Mutating a minibinder against a bacterial sulfurtransferase

The starting design was a 94-residue helical minibinder that lay against a sulfurtransferase from Pseudomonadota, using mainly its second and sixth helices. All structures and effects on binding described here were computed predictions, not measured results.

Target sequence: MRHLIASLLCAASLLPSLGQAGDAAPPPPDGYRMSHYRAPTPEQLPGAQRIDALTLAARLQQQTLLLIDVMPANRIDDADGVSRWLPAQPRRNLAGSVWLPNVGQGAPEAGMEAWFASELARLSAGNLDAPLVFYCLRDCWMSWNAGKRALALGYRQVLWFADGTDGWRDAGLALVDATPQPYRPPR

Starting design: MSKKKFARGERLTELEVLFLNALAEAFEERGITDFEAVLDAPDAFEKLRRDAEAIMKKRGIRRISDEEVRRVRDYLLSLGPSDYYDVILFASAR

Structure prediction before any mutation:
Amino acid sequence: MRHLIASLLCAASLLPSLGQAGDAAPPPPDGYRMSHYRAPTPEQLPGAQRIDALTLAARLQQQTLLLIDVMPANRIDDADGVSRWLPAQPRRNLAGSVWLPNVGQGAPEAGMEAWFASELARLSAGNLDAPLVFYCLRDCWMSWNAGKRALALGYRQVLWFADGTDGWRDAGLALVDATPQPYRPPR
Amino acid sequence: MSKKKFARGERLTELEVLFLNALAEAFEERGITDFEAVLDAPDAFEKLRRDAEAIMKKRGIRRISDEEVRRVRDYLLSLGPSDYYDVILFASAR
């Protein structure tokens, strides 16, 4: 009943390759994910390398990687128009991360795309070959979208850490208290 | 009515966001899977509201007014079906 695509798409073919037991990862879409950001994510982000927690931990011992946490957070505006983040829960993330909330929305609010671009340019020092790692939680399309957006900006070494902090914790690796980067879109 | 209280594009205040977060926790604690049905059922919503207010009180957050509660409800109802589901799932994630 609820599956969706398998019955619709395979009704167009003679032999159904209809929804495998519902546990197969979905194919990557051509555009950004626009809703249901906690639904199962694809196996891959085209153009990026998917990386798991143990491989990421090993690479961090060998080289500098730009770790970008994209976990969403509420934003409130003060009277002077200065935004503040108000996360729903205290967050812990990978040590050395920069936390850029909401940059993985499919249709971001005004200024958000410019903020993401300016923060990546700052963190990479303008180097499009700087390795960027995008993550949030397991099954969190925010990280998939943010990685896709970085690819569209021309970054050539995008790593998608699909299991995020859930995978890091499951691997027994330590998380640290996190603070989001102030929201300061360029003027 | 609800258009007057909350137009698309308006932001919630800090207190209203804190209530929204508490509401999301209360929603998860009750295991409710049909969030829209609860928002449309005054008795069920009032029980959820009392749970959220208890969470806020435990955290030392000041009491939210009836109008502020209504604004948060109207905000949630102004979202598309998929959007408020994500609000709940991210607000309650650890």

The second helix rested on the target's strands. Binder Glu14 formed a salt bridge with target Arg84 and leaned on Ile76, binder Val17 and Leu18 covered target Leu86, and binder Asn21 hydrogen-bonded to target Asn74. From a preceding loop, binder Arg11 paired with target Asp77 and Glu109, close to the like charge of target Arg75.

The sixth helix faced mostly loops. Binder Ser82 lay against target His36, and binder Asp86 hydrogen-bonded to the backbone of target His36 and Tyr37. Binder Phe90 occupied a pocket lined by target Tyr37, Arg38, Met71, Pro72, Leu137, Cys140 and Met142. Each variant was made from the running best, initially this design, and compared with it. All mutations were in the binder.

R11W+A91M amounted to a large downgrade in predicted binding. The variant could not be placed reliably on the target, so its contacts were unknown. Tryptophan could not supply the charge that Arg11 had offered target Asp77 and Glu109, and methionine added bulk where the backbone of Ala91 had bonded to target Gln89. Either mutation might have been responsible, and both were dropped.

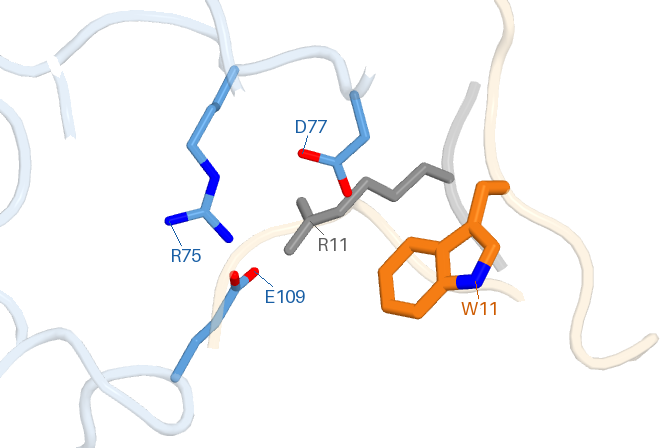
R11W, with the variant laid onto the earlier design's pose near target Arg75, Asp77 and Glu109; in the close-ups the old side chain is gray, the new one orange and the target's residues blue. Only one of the repeated predictions is pictured each time, with dashes for its possible hydrogen bonds; only those that persist from model to model count as bonds in the text.

The computed effect of E14A+A93V on binding, judged against the running best, was a reduction. Ala14 only grazed target Ile76 and Leu86, and the salt bridge to Arg84 was gone. In the binder's terminal loop, Val93 made firmer contact with target Met71 and Leu137 than alanine had. The lost ion pair may have outweighed this hydrophobic gain, although the mutations were not tested separately. Neither was kept.

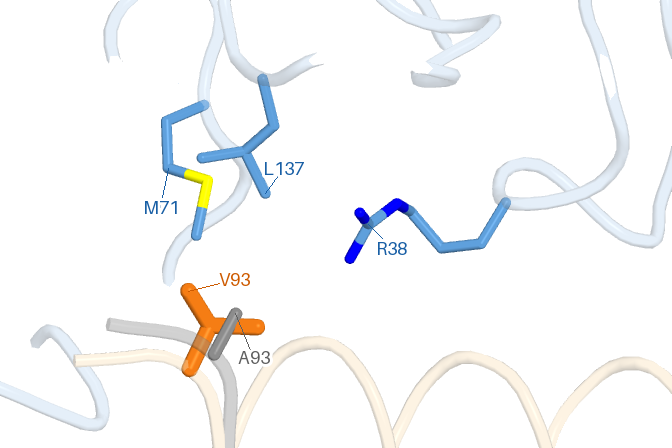
A93V beside target Arg38, Met71 and Leu137.

The S92T change seemed to help predicted binding. Ser92, in the sixth helix, had made no lasting contact with the target, whereas threonine, with its extra methyl group, brushed target Gln89. Binder Arg11 also settled against target Arg75. These small differences did not clearly explain the gain, but it belonged to a single mutation, and this variant became the running best.

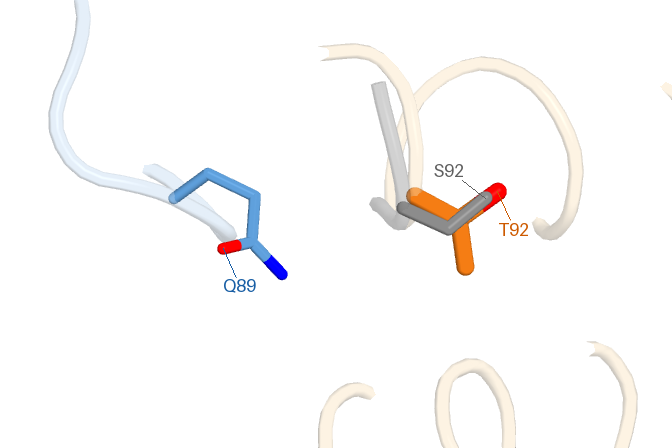
S92T beside target Gln89.

Following D86V+L89P, the binder was expected to hold the target far less tightly. Val86 could not make the hydrogen bonds that aspartate had made to the backbone of target His36 and Tyr37, and it lay against target Asn102 and Gln105 instead. Pro89 kept only a trace of leucine's contact with target Arg38. The binder shifted, forming some new contacts but losing those of Ser82 with target His36 and of Arg11 with target Arg75 and Glu109. Removing a polar anchor and putting proline, which lacks a backbone NH, into a helix were both plausible causes. The pair was discarded.

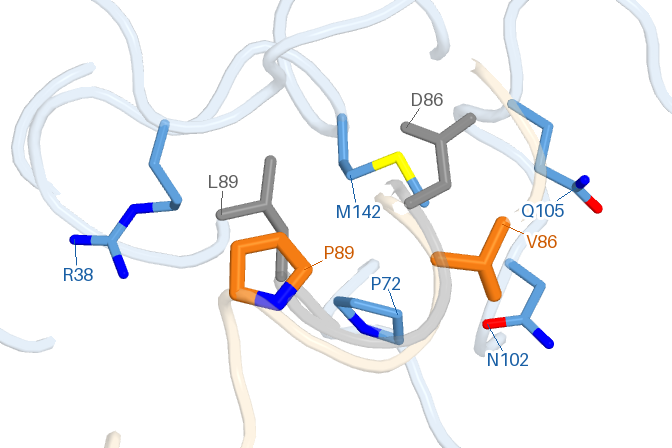
D86V+L89P, with the old binder laid onto the new pose, near target Arg38, Pro72, Asn102, Gln105 and Met142.

Once L12K+F90Y was made, the modelled interaction with the target was weakened. Lys12, like the leucine it replaced in the binder's loop, only skimmed target Ile76. Tyr90 reached the same pocket residues as phenylalanine, and binder Arg11 drew closer to target Asp77, so the contacts offered no obvious explanation. A hydroxyl group may have been costly in a largely nonpolar pocket, but the lysine could also have contributed. The running best stood.

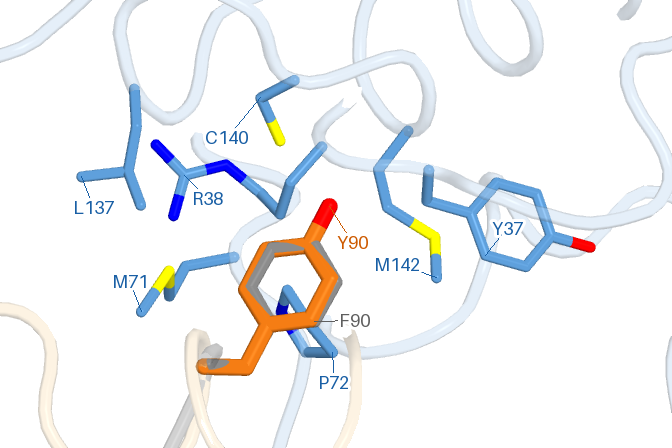
F90Y among target Tyr37, Arg38, Met71, Pro72, Leu137, Cys140 and Met142.

Evaluating T13S gave a binder predicted to be about as tight as the running best. Both threonine and serine at this loop position made only glancing contact with target Ile76, suggesting that the methyl group did little there. With nothing gained, Thr13 was retained.

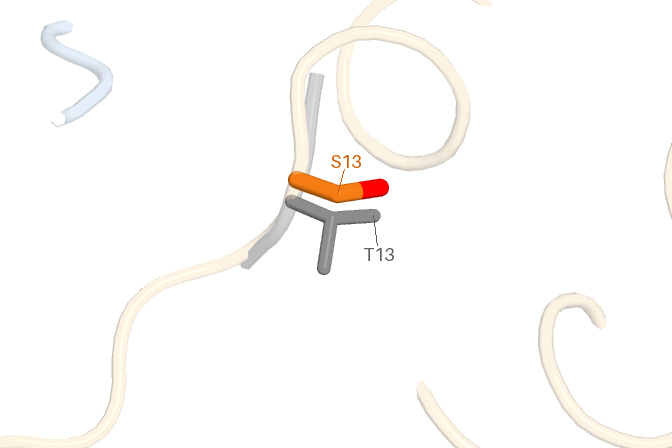
T13S, with no target residue close enough to be drawn.

S82A could be thought of as a downgrade to predicted binding. Ser82 had rested against target His36, but alanine scarcely reached it, and the binder adopted a different pose. Since only a hydroxyl group had been removed, this small polar side chain probably helped to seat the sixth helix, even without an identified hydrogen bond. Serine stayed.

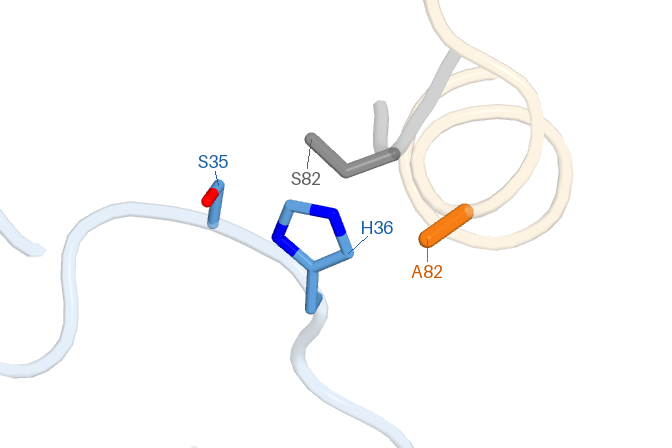
S82A beside target Ser35 and His36.

The effect of L12V+F90Y on modelled binding was a large reduction. Val12 still just touched target Ile76, while Tyr90 kept most of the pocket but lost target Met142. The binder moved, and its Arg11 parted from target Arg75 and Glu109. The earlier variant with Tyr90 had suffered less and differed only in having Lys12. Position 12 therefore appeared to matter despite its slight contact, perhaps by shaping the loop that presented Arg11. Neither mutation was carried forward.

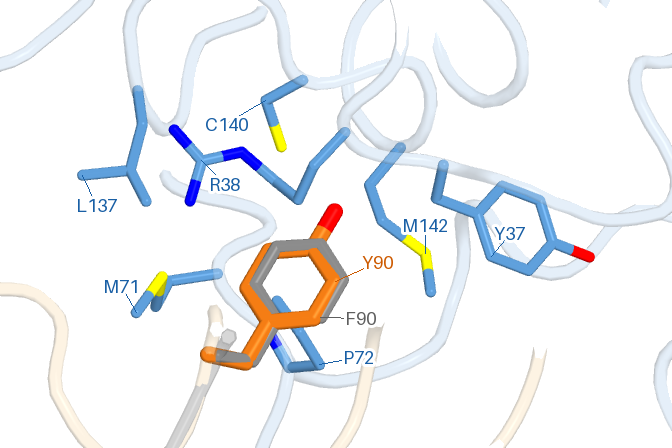
F90Y, here accompanied by L12V, among target Tyr37, Arg38, Met71, Pro72, Leu137, Cys140 and Met142.

The F90M change seemed to hurt predicted binding severely. Of the pocket that phenylalanine had filled, methionine held only target Pro72. The pose shifted, and binder Arg11 exchanged its packing with target Arg75 for packing with Asp77. This single mutation suggested that hydrophobicity was not enough, and that a flexible chain could not stand in for a broad, rigid ring. Phe90 was kept.

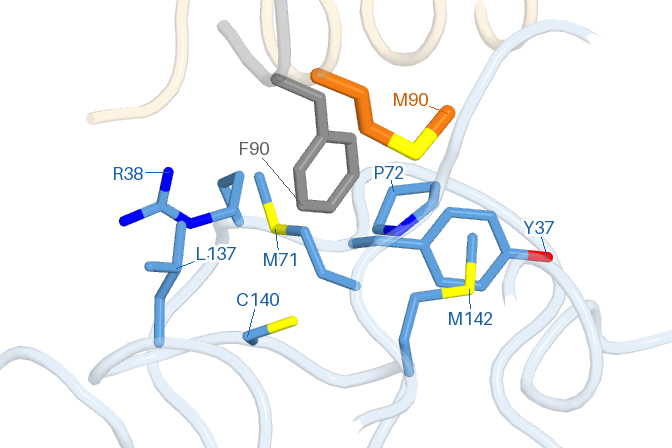
F90M with target Tyr37, Arg38, Met71, Pro72, Leu137, Cys140 and Met142.

With L20N+N21F, the binder was predicted to grip the target less tightly. Position 20, in the second helix, had no stable contact with the target as either residue. Phe21 spread over target Asn74, Leu86, Pro87 and Ala88, but gave up the hydrogen bond to Asn74. The wider nonpolar contact may not have repaid that loss, or Asn20, a poorer helix former than leucine, may have unsettled the helix. The variant was set aside.

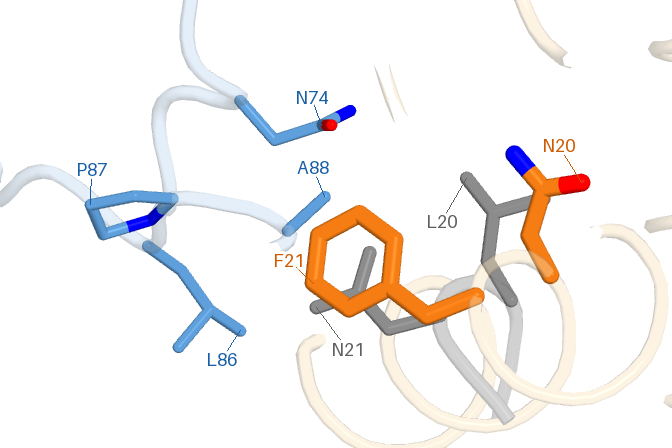
L20N+N21F, with target Asn74, Leu86, Pro87 and Ala88.

Once F90I was made, the computed interaction was badly undermined. Isoleucine met target Pro72 and Ala73 but left the rest of the pocket. As the binder shifted, its Tyr85 reached target His36 and its Ala93 reached target Met71, while its Asp86 stopped packing against His36. A short, branched side chain apparently filled the space no better than methionine, and it too was rejected.

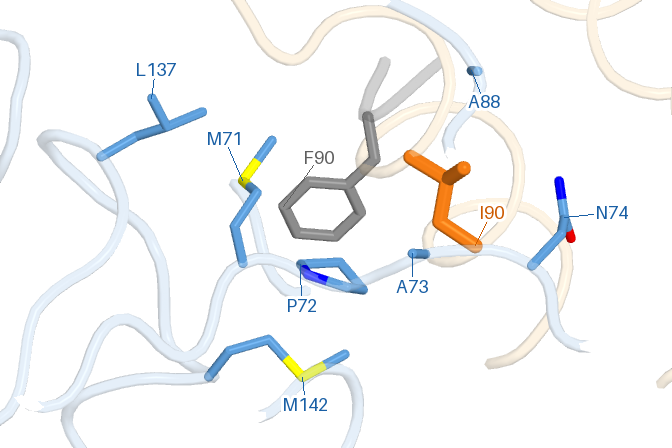
F90I with target Met71, Pro72, Ala73, Asn74, Ala88, Leu137 and Met142.

When A41S+L89E was evaluated, the result was a tighter predicted binder than the running best. Position 41, in a binder loop, stayed clear of the target. Glu89 lay against target Arg38 as leucine had, and binder Phe90 lost its contact with target Leu137. A negative charge beside an arginine was a reasonable source of the gain, but no salt bridge was seen and a contribution from Ser41 could not be excluded. Both mutations joined S92T in the new running best.

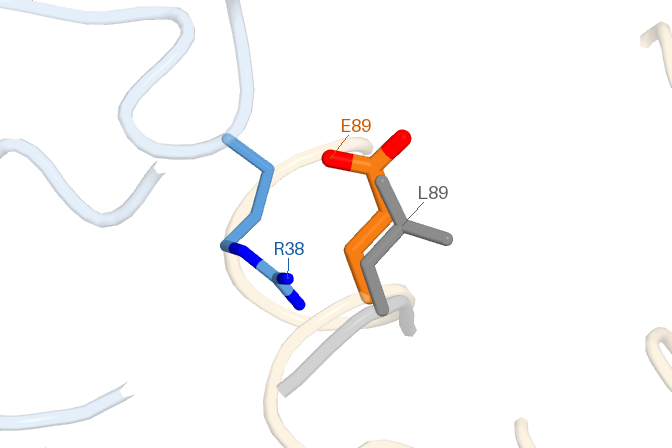
L89E beside target Arg38.

A91F represented a large downgrade in expected binding. Phe91 preserved the backbone hydrogen bond to target Gln89 and added contacts with target Asn74 and Ala88, while binder Phe90 regained target Leu137. The contacts thus did not account for the outcome. Together with the earlier variant containing Met91, the result hinted that this position tolerated bulk poorly. Ala91 remained.

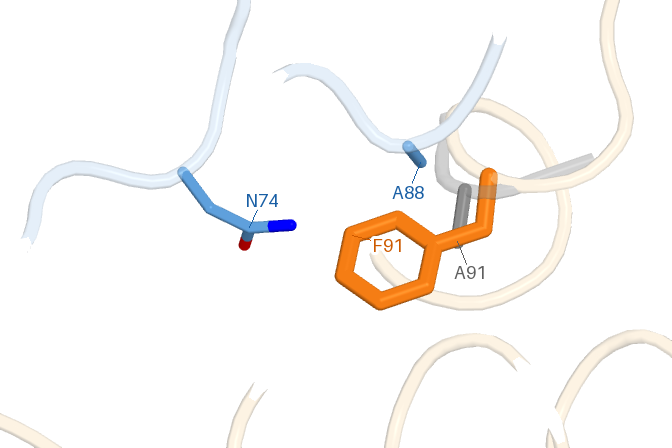
A91F beside target Asn74 and Ala88.

Judged against the running best, the effect of D83G+F90T on predicted binding was a steep reduction. Gly83 lost the faint contacts of aspartate with target Met34 and Ser35. Thr90 retained only Pro72 from the target's pocket, and binder Asp86 no longer lay snugly against target His36. The emptied pocket echoed the methionine and isoleucine variants, although glycine might also have loosened the helix. Both mutations were abandoned.

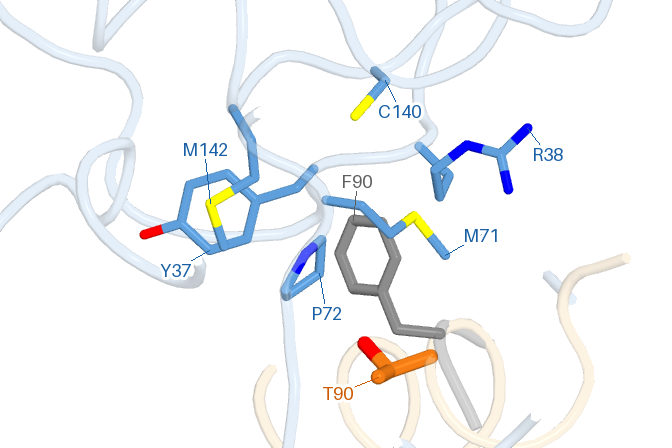
F90T with target Tyr37, Arg38, Met71, Pro72, Cys140 and Met142.

The R70E+L77F change appeared to help computed binding. Both positions lay in the binder's fifth helix, and neither made sustained contact with the target before or after mutation. Any benefit was presumably indirect, through overall charge or the binder's own packing, and could not be assigned to either mutation. Both were kept.

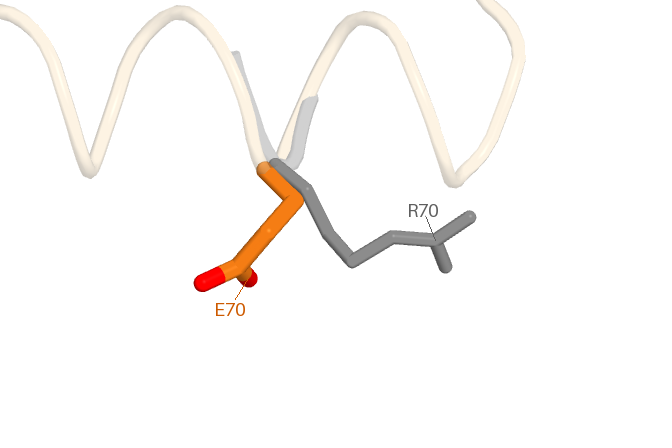
R70E, with no target residue close enough to be drawn.

That variant was the best overall. It carried A41S+R70E+L77F+L89E+S92T and was predicted to bind far better than the starting design.

Final design: MSKKKFARGERLTELEVLFLNALAEAFEERGITDFEAVLDSPDAFEKLRRDAEAIMKKRGIRRISDEEVERVRDYLFSLGPSDYYDVIEFATAR

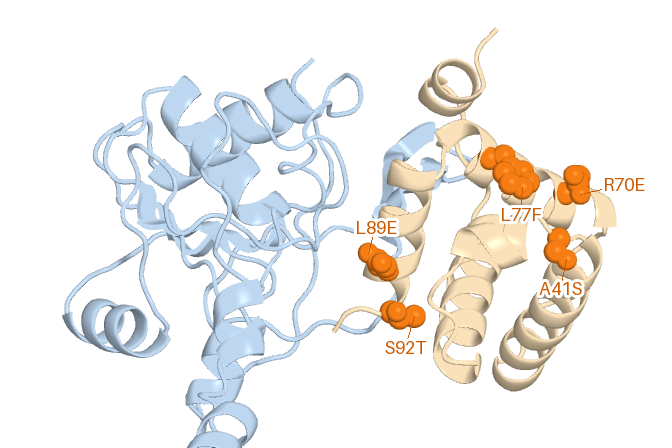
The whole final complex, with the target pale blue, the binder pale orange and the side chains that differ from the start shown as orange spheres.

Its confidently modelled interface preserved the main original anchors. Binder Arg11 now lay along target Arg75, Ile76 and Asp77 while still pairing with Glu109, and binder Arg94 hydrogen-bonded to target Gln89. Binder Glu89 was no longer among the principal contacts, another reason for caution about its role.

For this target, the predictions favored above all a phenylalanine at binder position 90, filling the pocket formed by target Tyr37, Arg38, Met71, Pro72, Cys140 and Met142. They also favored serine at 82 against target His36 and a small residue at 91. With less certainty, because these were changed only in pairs, they favored aspartate at 86 for the backbone of target His36 and Tyr37, arginine at 11 for target Asp77 and Glu109, glutamate at 14 for target Arg84, and asparagine at 21 for target Asn74. The nonpolar binder residues Val17 and Leu18 covered target Leu86 but went untested. Gains came from the periphery and beyond, with threonine at 92 and variants containing glutamate at 89 or mutations in the fifth helix. The predictions argued against replacing Phe90, even with tyrosine, and against variants that added bulk at 91, put proline in the sixth helix, or traded a polar anchor for hydrophobic contact.